# Reading a Helical Interface: Binder Swaps Against PTS Lac IIA

The target is PTS Lac IIA from Bombilactobacillus mellis, a component of a bacterial sugar-uptake system. The binder is a minibinder of 80 residues. Every structure and outcome below is computed, not measured, so real experiments could turn out differently.

Target sequence: MEETQLMQIIAQSGTAQSLCQEALNCFQQQQLETGLNKVHQAQTCLKAAQKVHGELLQEFAQENSTETNLLLIHAEDHLTAAETIYALMDNFKVIYQQLEGKK

Starting binder sequence: SIKLEFLAEVERIHDEANQRVMREGAEAARDIEDAMVRDMDELYEERKDEADEEAERFFELMFDVFEEAFEERIELEEAQ

Computed backbone of the complex, before any changes:
Amino acid sequence: MEETQLMQIIAQSGTAQSLCQEALNCFQQQQLETGLNKVHQAQTCLKAAQKVHGELLQEFAQENSTETNLLLIHAEDHLTAAETIYALMDNFKVIYQQLEGKK
Amino acid sequence: SIKLEFLAEVERIHDEANQRVMREGAEAARDIEDAMVRDMDELYEERKDEADEEAERFFELMFDVFEEAFEERIELEEAQ
């Protein structure tokens, strides 16, 4: 059901974003291993959302309702935000490793 | 629409639960999940008289999906 898939994208993307933010907090506290574990968990959630999104797009009918189209846009906004922060996690790791080295 | 209003409220509850795990730690996650479920139940009880049958089904769907996503997060943390 398209609504189920759309809700799954939103929920998994939100979880992935939260885990990325938690990883950054860990990096700031010099807990690099814990932070990297949270990045891995975020990747798992992100991959689940991406899989559902891909399946949805294969099934998506051009004549969906206005409300369904708005929900799709909203879900894709969440997915994009999660993908964006996740893509930067390696850069943040390196930055905080360099800061730790200066101590 | 009422479906989008329900979604916004459920997202807020889910985000609050995630923020609490970040602040309180993973060992509190099961208690936080219970609180999240209670908050969603309260939202449902407050809004059910406004909802037709389709909106009620949509809310139940949101409830199931967001609870499952939070549980999966907990399971990932416990598997470490």
């Amino acid at each position: 059901m398209e609504e189920t898939q759309l809700m799954q994208i939103i929920a998994q993307s939100g979880t992935a974003q939260s885990l990325c933010q938690e990883a950054l907090n860990c990096f700031q506290q010099q807990q690099l291993e814990t932070g990297l574990n949270k990045v891995h968990q975020a990747q798992t959630c992100l991959k689940a959302a991406q899989k559902v999104h891909g399946e949805l797009l294969q099934e998506f009918a051009q004549e969906n309702s206005t409300e369904t189209n708005l929900l799709l846009i909203h879900a894709e906004d969440h997915l994009t935000a999660a993908e964006t922060i996740y893509a930067l996690m390696d850069n943040f790791k390196v930055i905080y490793q360099q800061l730790e080295g200066k101590k | 629409s009422i479906k989008l209003e329900f979604l916004a409220e459920v997202e807020r509850i889910h985000d609050e639960a995630n923020q609490r795990v970040m602040r309180e730690g993973a060992e509190a996650a099961r208690d936080i999940e219970d609180a999240m479920v209670r908050d969603m139940d309260e939202l449902y009880e407050e809004r059910k008289d406004e909802a037709d049958e389709e909106a009620e089904r949509f809310f139940e769907l949101m409830f199931d999906v967001f609870e499952e996503a939070f549980e999966e997060r907990i399971e990932l943390e416990e598997a470490q």

The starting binder lays its helices 1 and 3 against helices of the target. Oily contacts run through the middle: the binder's Phe58, Leu61, Met62 and Val65 gather around the target's Met7, while its Phe66 rests against the target's Ile10 and Ala11. Polar contacts surround them. The binder's Lys3 pairs with the target's Glu3, its Glu11 hydrogen-bonds to the target's His74 and His78, and its Glu72 does the same with the target's Gln12. Near one end, the binder's Arg73 and Glu77 form salt bridges with the target's Glu22 and Lys38.

Each candidate below carries one or two swaps and is compared with the parent, the best design so far.

## 1. Glu11→Lys

What happens when the acid at binder position 11, on helix 1, becomes a base?

Prediction: computed binding goes down sharply, and the parent stays. Glu11 touches the target's Ile10 and His74 and hydrogen-bonds to His74 and His78. With lysine, the model settles on no reliable arrangement. A likely reason is that reversing the charge removes a partner suited to the two histidines.

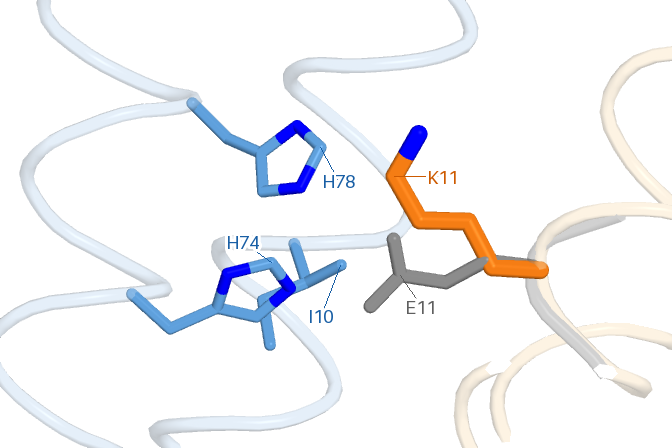
Glu11→Lys laid onto the earlier design's pose, with the old side chain gray, the new one orange and the target's Ile10, His74 and His78 blue. Each close-up shows one of several predicted models, with close polar atoms joined by dashes; the text goes by what most predictions agree on, which may be fewer bonds.

## 2. Glu77→Asn

Does binder position 77, near the end of helix 3, need its negative charge?

Prediction: computed binding holds level, so the parent is kept. Glu77 has a salt bridge with the target's Lys38 but also sits near the target's Glu22, a like charge. Asparagine makes only slight contact with Lys38 and Gln41. Perhaps losing the attraction and losing the repulsion roughly cancel.

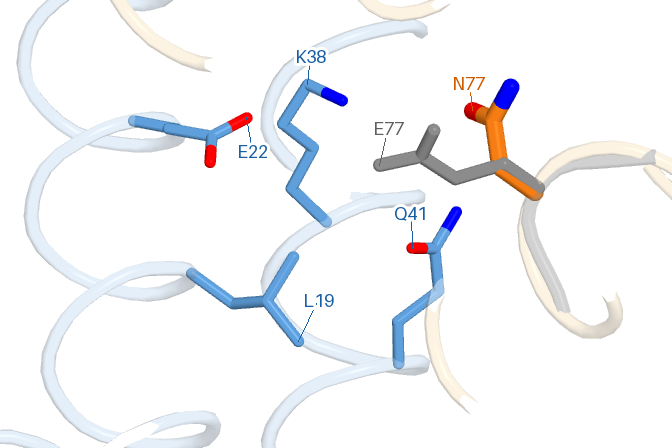
Glu77→Asn beside the target's Leu19, Glu22, Lys38 and Gln41.

## 3. Glu11→Lys with Phe66→Gln

Now the lysine at position 11 returns, joined by a swap on helix 3 from an aromatic ring to a polar chain. How does the pair fare?

Prediction: the modelled interface deteriorates badly, and the parent remains. Phe66 packs against the target's Ile10 and Ala11; in this candidate neither new side chain has a dependable placement. Since Glu11→Lys alone gives a similar result, the share due to glutamine cannot be told.

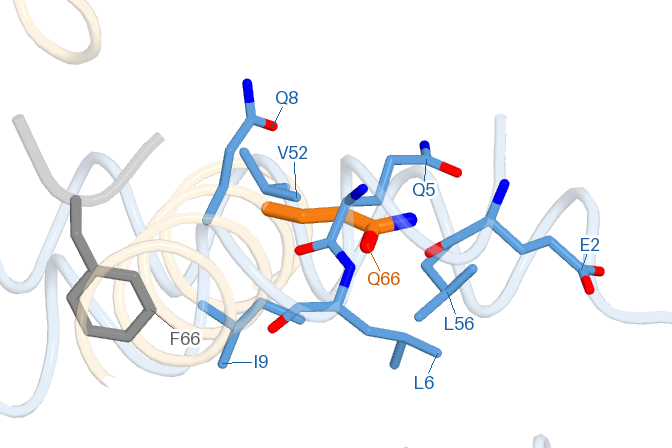
Phe66→Gln laid onto the earlier design's pose, near the target's Glu2, Gln5, Leu6, Gln8, Ile9, Val52 and Leu56.

## 4. Asn18→Gln

Glutamine has the same amide group as asparagine on a longer chain. Does that extra length matter at position 18 of helix 1?

Prediction: computed binding goes up, and this candidate becomes the parent. Asn18 touches only the target's Ser18. Gln18 keeps that contact, packs against Thr15 and hydrogen-bonds to it, although the binder's His14 loses its contact with the target's Ala11. The longer reach plausibly accounts for the gain.

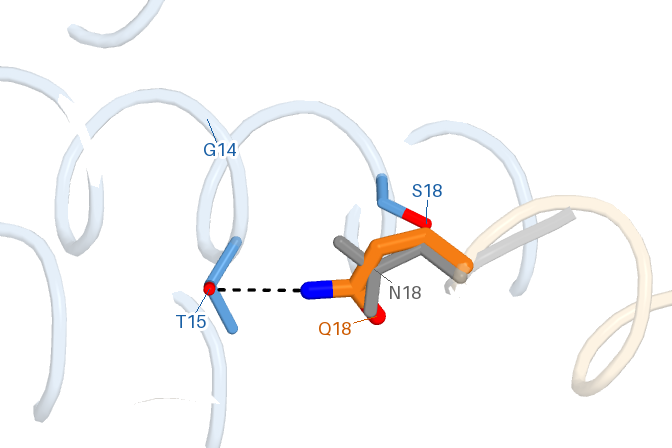
Asn18→Gln beside the target's Gly14, Thr15 and Ser18.

## 5. Glu77→Leu

Position 77 comes up again, this time with an oily side chain. Does it behave as asparagine did?

Prediction: down, and by a wide margin; the parent is unchanged. The salt bridge with the target's Lys38 shrinks to a faint contact. Nearby, the binder's Ala69 lets go of Ala11 and its Leu76 lets go of Thr44. Asparagine also gives up the salt bridge without such a drop, so the likelier problem is an oily chain beside a charged lysine.

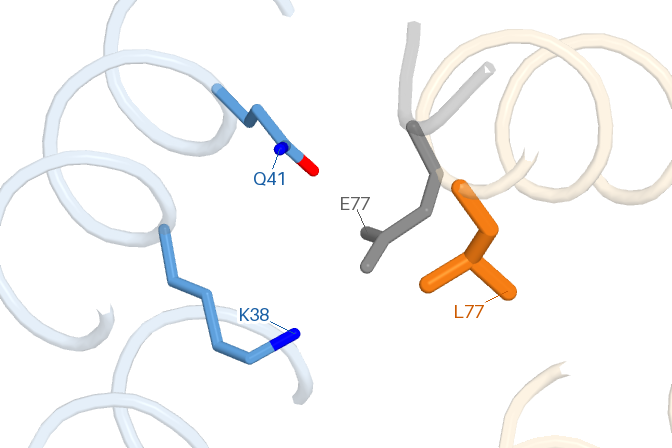
Glu77→Leu beside the target's Lys38 and Gln41.

## 6. Leu61→Tyr

Can the middle of helix 3 take a larger ring with a hydroxyl group in place of leucine?

Prediction: the modelled interface deteriorates severely, so the parent carries on. Leu61 packs against the target's Glu3, Thr4 and Met7, whereas the tyrosine version yields no trustworthy pose. Tyrosine may simply be too bulky for this spot.

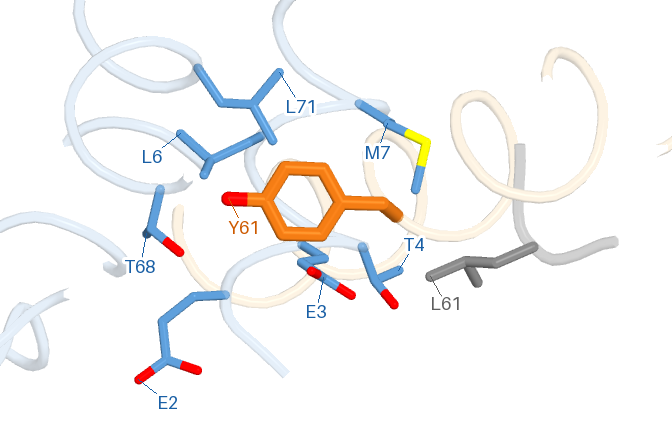
Leu61→Tyr laid onto the earlier design's pose, near the target's Glu2, Glu3, Thr4, Leu6, Met7, Thr68 and Leu71.

## 7. Met62→Leu

Here one oily side chain replaces another of similar size. Would you expect any difference?

Prediction: computed binding goes up, and the leucine version is the new parent. Position 62 rests on the target's Met7 before and after. Elsewhere, the binder's Leu7 gains Ile10, while Leu4 loses Leu70 and Ala69 loses Ala11. The binder's Glu54 moves from near one like charge, Glu3, to near another, Glu67. These mixed changes don't clearly explain the gain.

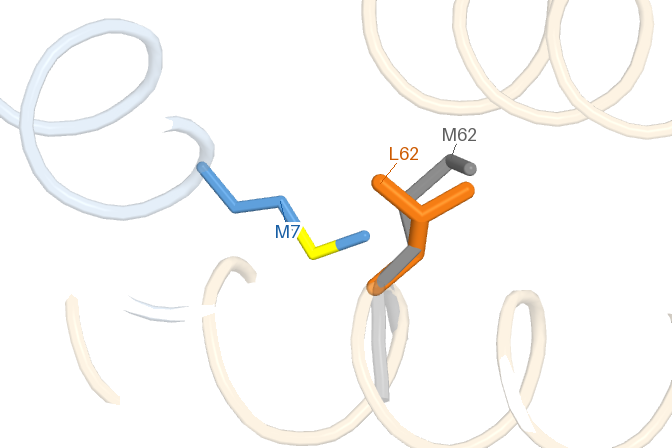
Met62→Leu beside the target's Met7.

## 8. Leu7→Tyr

Leu7 lies on helix 1, facing the target. What does a tyrosine do there?

Prediction: a steep fall in computed binding, with the parent retained. Leu7 packs against the target's Ile10, but no arrangement of the tyrosine candidate is modelled with confidence. The added size and polar hydroxyl probably suit this oily contact poorly.

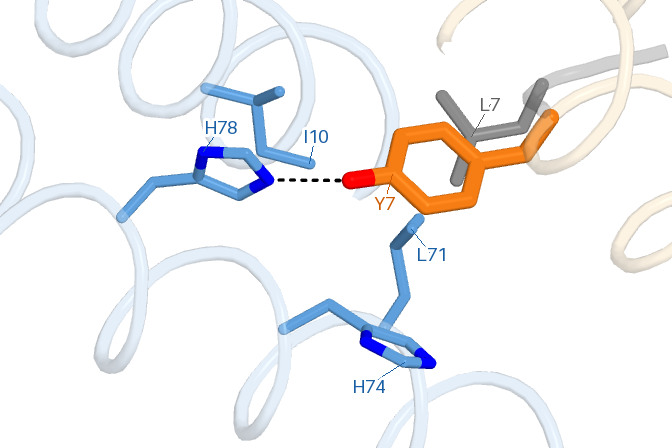
Leu7→Tyr near the target's Ile10, Leu71, His74 and His78.

## 9. Phe58→Leu

Is any oily side chain enough at position 58 of helix 3, or does the ring count?

Prediction: the modelled interface deteriorates greatly, and the parent holds its place. Phe58 packs against the target's Glu3 and Met7; Leu58 keeps only Met7. The binder's Arg57 gains a salt bridge with Glu3 and its Ala69 regains Ala11, yet the result is still poor. Leucine's smaller bulk may leave this place underfilled.

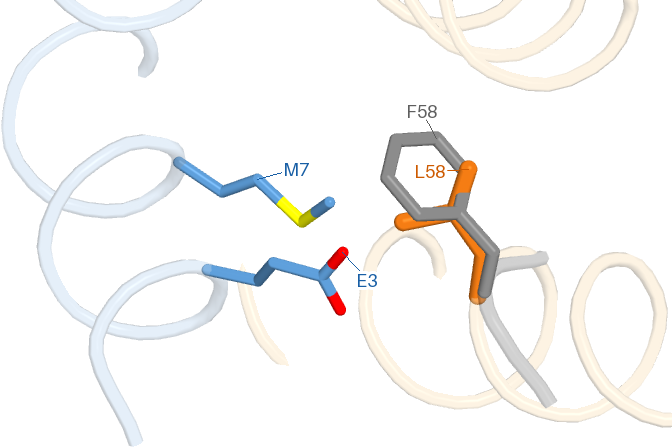
Phe58→Leu beside the target's Glu3 and Met7.

## 10. Ala69→Leu

Ala69 has only slight contact with the target's Ala11 and Gln12. Would a bigger side chain put the space to use?

Prediction: computed binding goes down heavily; the parent stays in place. Leu69 does pack against both residues, and the binder's Arg73 gains Leu19. In exchange, its Gln18 loses packing on Thr15 and its Phe66 loses Ile10. The extra bulk probably crowds a close approach.

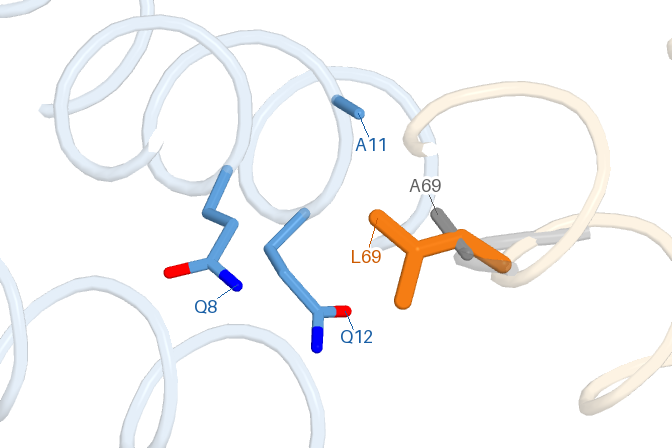
Ala69→Leu beside the target's Gln8, Ala11 and Gln12.

## 11. Leu4→Phe with His14→Phe

Two positions on helix 1 receive aromatic rings together. Does the added oily surface help?

Prediction: the modelled interface improves, and both swaps pass into the new parent. Leu4 packs against the target's Glu67; Phe4 adds Leu70 and Leu71. His14 hardly meets Ala11 and Thr15, while Phe14 packs firmly on Ala11. Arg57 also gains a salt bridge with Glu3, though Ser1 loses its hydrogen bond to Glu67 and Gln18 loses packing on Thr15. Wider oily contact is a reasonable explanation, but the two swaps' effects cannot be separated.

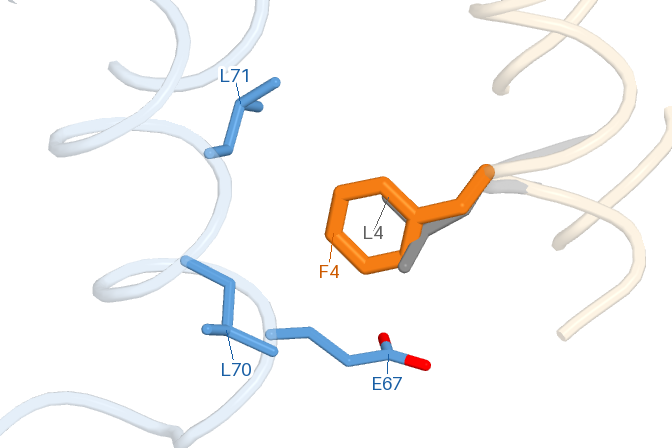
Leu4→Phe beside the target's Glu67, Leu70 and Leu71.

## 12. Lys3→Phe with Phe66→Ile

One swap trades a charge for a ring, and the other trades a ring for a branched oily chain. What becomes of the interface?

Prediction: computed binding drops a long way, so the parent is kept. Lys3 has salt bridges with the target's Glu3 and Glu67, but Phe3 finds no stable contact. Position 66 leaves Ile10 and Ala11 for Phe92, and the whole binder takes a different pose. Losing a positive charge facing two acids may contribute, but the pair doesn't show which swap matters more.

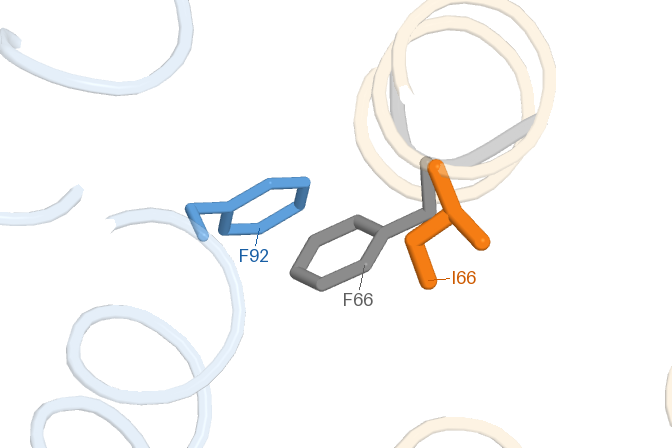
Phe66→Ile near the target's Phe92, with the old binder laid onto the new pose.

## 13. Glu11→Ile

Lysine has already been tried at position 11. Can an oily side chain stand in for glutamate?

Prediction: the modelled interface deteriorates markedly, leaving the parent as it is. Ile11 still packs against the target's Ile10 and touches His78, but the hydrogen bonds to His74 and His78 are gone. Leu7 also shifts from Ile10 to Leu71. Oily contact apparently doesn't make up for the missing polar partner.

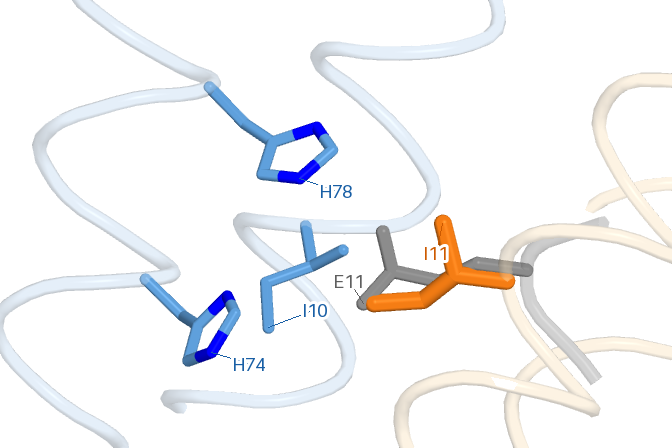
Glu11→Ile beside the target's Ile10, His74 and His78.

## 14. Arg73→Tyr with Leu76→Gln

This candidate changes a charged residue and an oily one near the end of helix 3. Does that end tolerate both?

Prediction: down again, and steeply, with the parent unchanged. Arg73 packs on the target's Thr15 and forms a salt bridge with Glu22, despite lying near Lys38; Leu76 packs on Gln41 and Thr44. With both replaced, the model finds no convincing pose. Losing a charge pair and an oily contact together could explain it, but neither swap can be blamed alone.

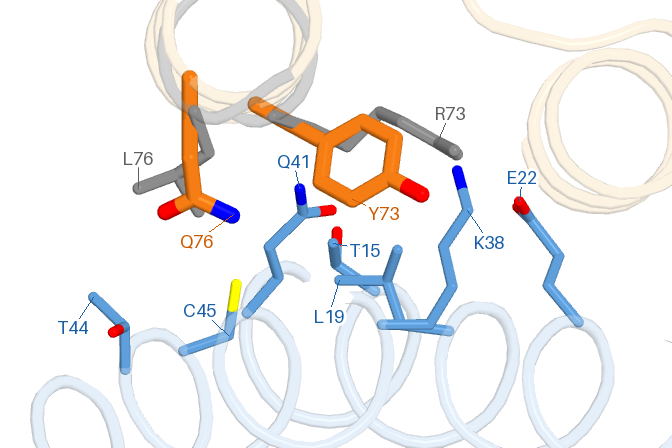
Arg73→Tyr and Leu76→Gln laid onto the earlier design's pose, near the target's Thr15, Leu19, Glu22, Lys38, Gln41, Thr44 and Cys45.

## 15. Phe58→Trp

Leucine is smaller than phenylalanine; tryptophan is larger. Which way does position 58 go now?

Prediction: computed binding stays about even, and the parent is not replaced. The binder adopts a different pose, in which position 58 leaves Glu3 and Met7. Trp58 instead packs against the target's Gln17, Cys20, Gln21 and Ile85, with a hydrogen bond to Gln17. Its large ring may suit that other surface, so the level result says little about tryptophan at the original site.

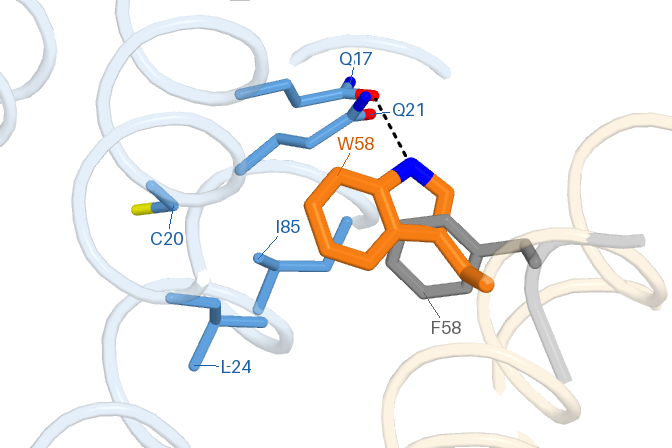
Phe58→Trp near the target's Gln17, Cys20, Gln21, Leu24 and Ile85, with the old binder laid onto the new pose.

## 16. Glu72→Leu

Does position 72 on helix 3 prefer its acid or an oily chain?

Prediction: the modelled interface deteriorates strongly, and the parent stands. Glu72 hydrogen-bonds to the target's Gln12. Leu72 instead packs against Phe92, Ile95 and Tyr96, a different patch. An oily chain cannot replace that hydrogen bond, and it may favor the other surface.

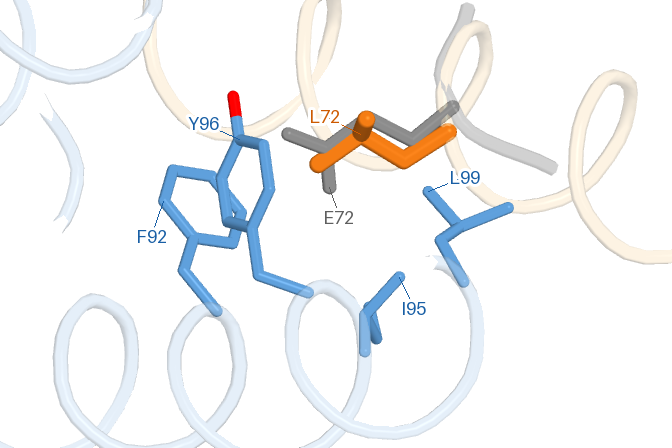
Glu72→Leu near the target's Phe92, Ile95, Tyr96 and Leu99, with the old binder laid onto the new pose.

## What this target wants from a binder

The overall best design is the parent left after the last candidate. It carries Leu4→Phe, His14→Phe, Asn18→Gln and Met62→Leu, and its computed binding is far better than the starting binder's.

Final binder sequence: SIKFEFLAEVERIFDEAQQRVMREGAEAARDIEDAMVRDMDELYEERKDEADEEAERFFELLFDVFEEAFEERIELEEAQ

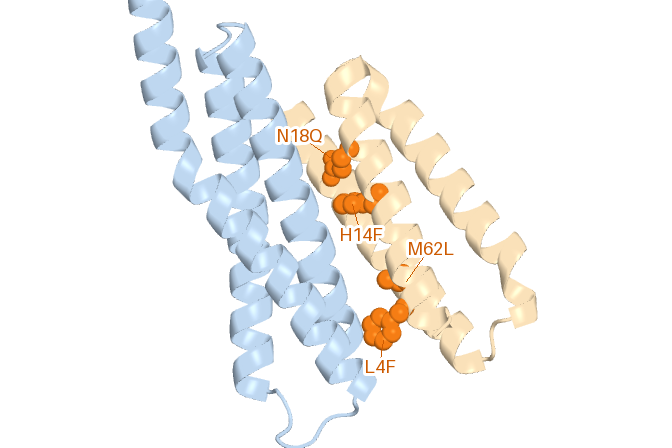
The whole final complex, with the target pale blue, the binder pale orange and the side chains that differ from the start shown as orange spheres.

The predictions favor an oily core on binder helices 1 and 3. Around the target's Met7, keep Phe58, Leu61 and Leu62: leucine at 58 and tyrosine at 61 both fare much worse. Tryptophan at 58 scores level only by moving the binder elsewhere. Leu7 should stay oily and modest in size, since tyrosine fails there. Position 69 favors small alanine over leucine. Phenylalanines at 4 and 14 are favored as a pair, with their separate value unknown.

Polar residues belong at particular places. Glu11 faces the target's His74 and His78, and neither lysine nor isoleucine replaces it well. Glu72, beside Gln12, should not become leucine. Gln18 is favored over asparagine for its reach to Thr15. Position 77 accepts glutamate or asparagine near Lys38, but not leucine.

Other lessons are less certain because swaps came together. Keeping Lys3 near the target's acids, Phe66 on Ile10 and Ala11, Arg73 near Glu22 and Leu76 on Gln41 and Thr44 is the cautious choice, though none of these was tested alone. Above all, the predictions advise against adding bulk or oily surface merely because a contact looks thin: it can crowd the interface or draw the binder to another part of the target.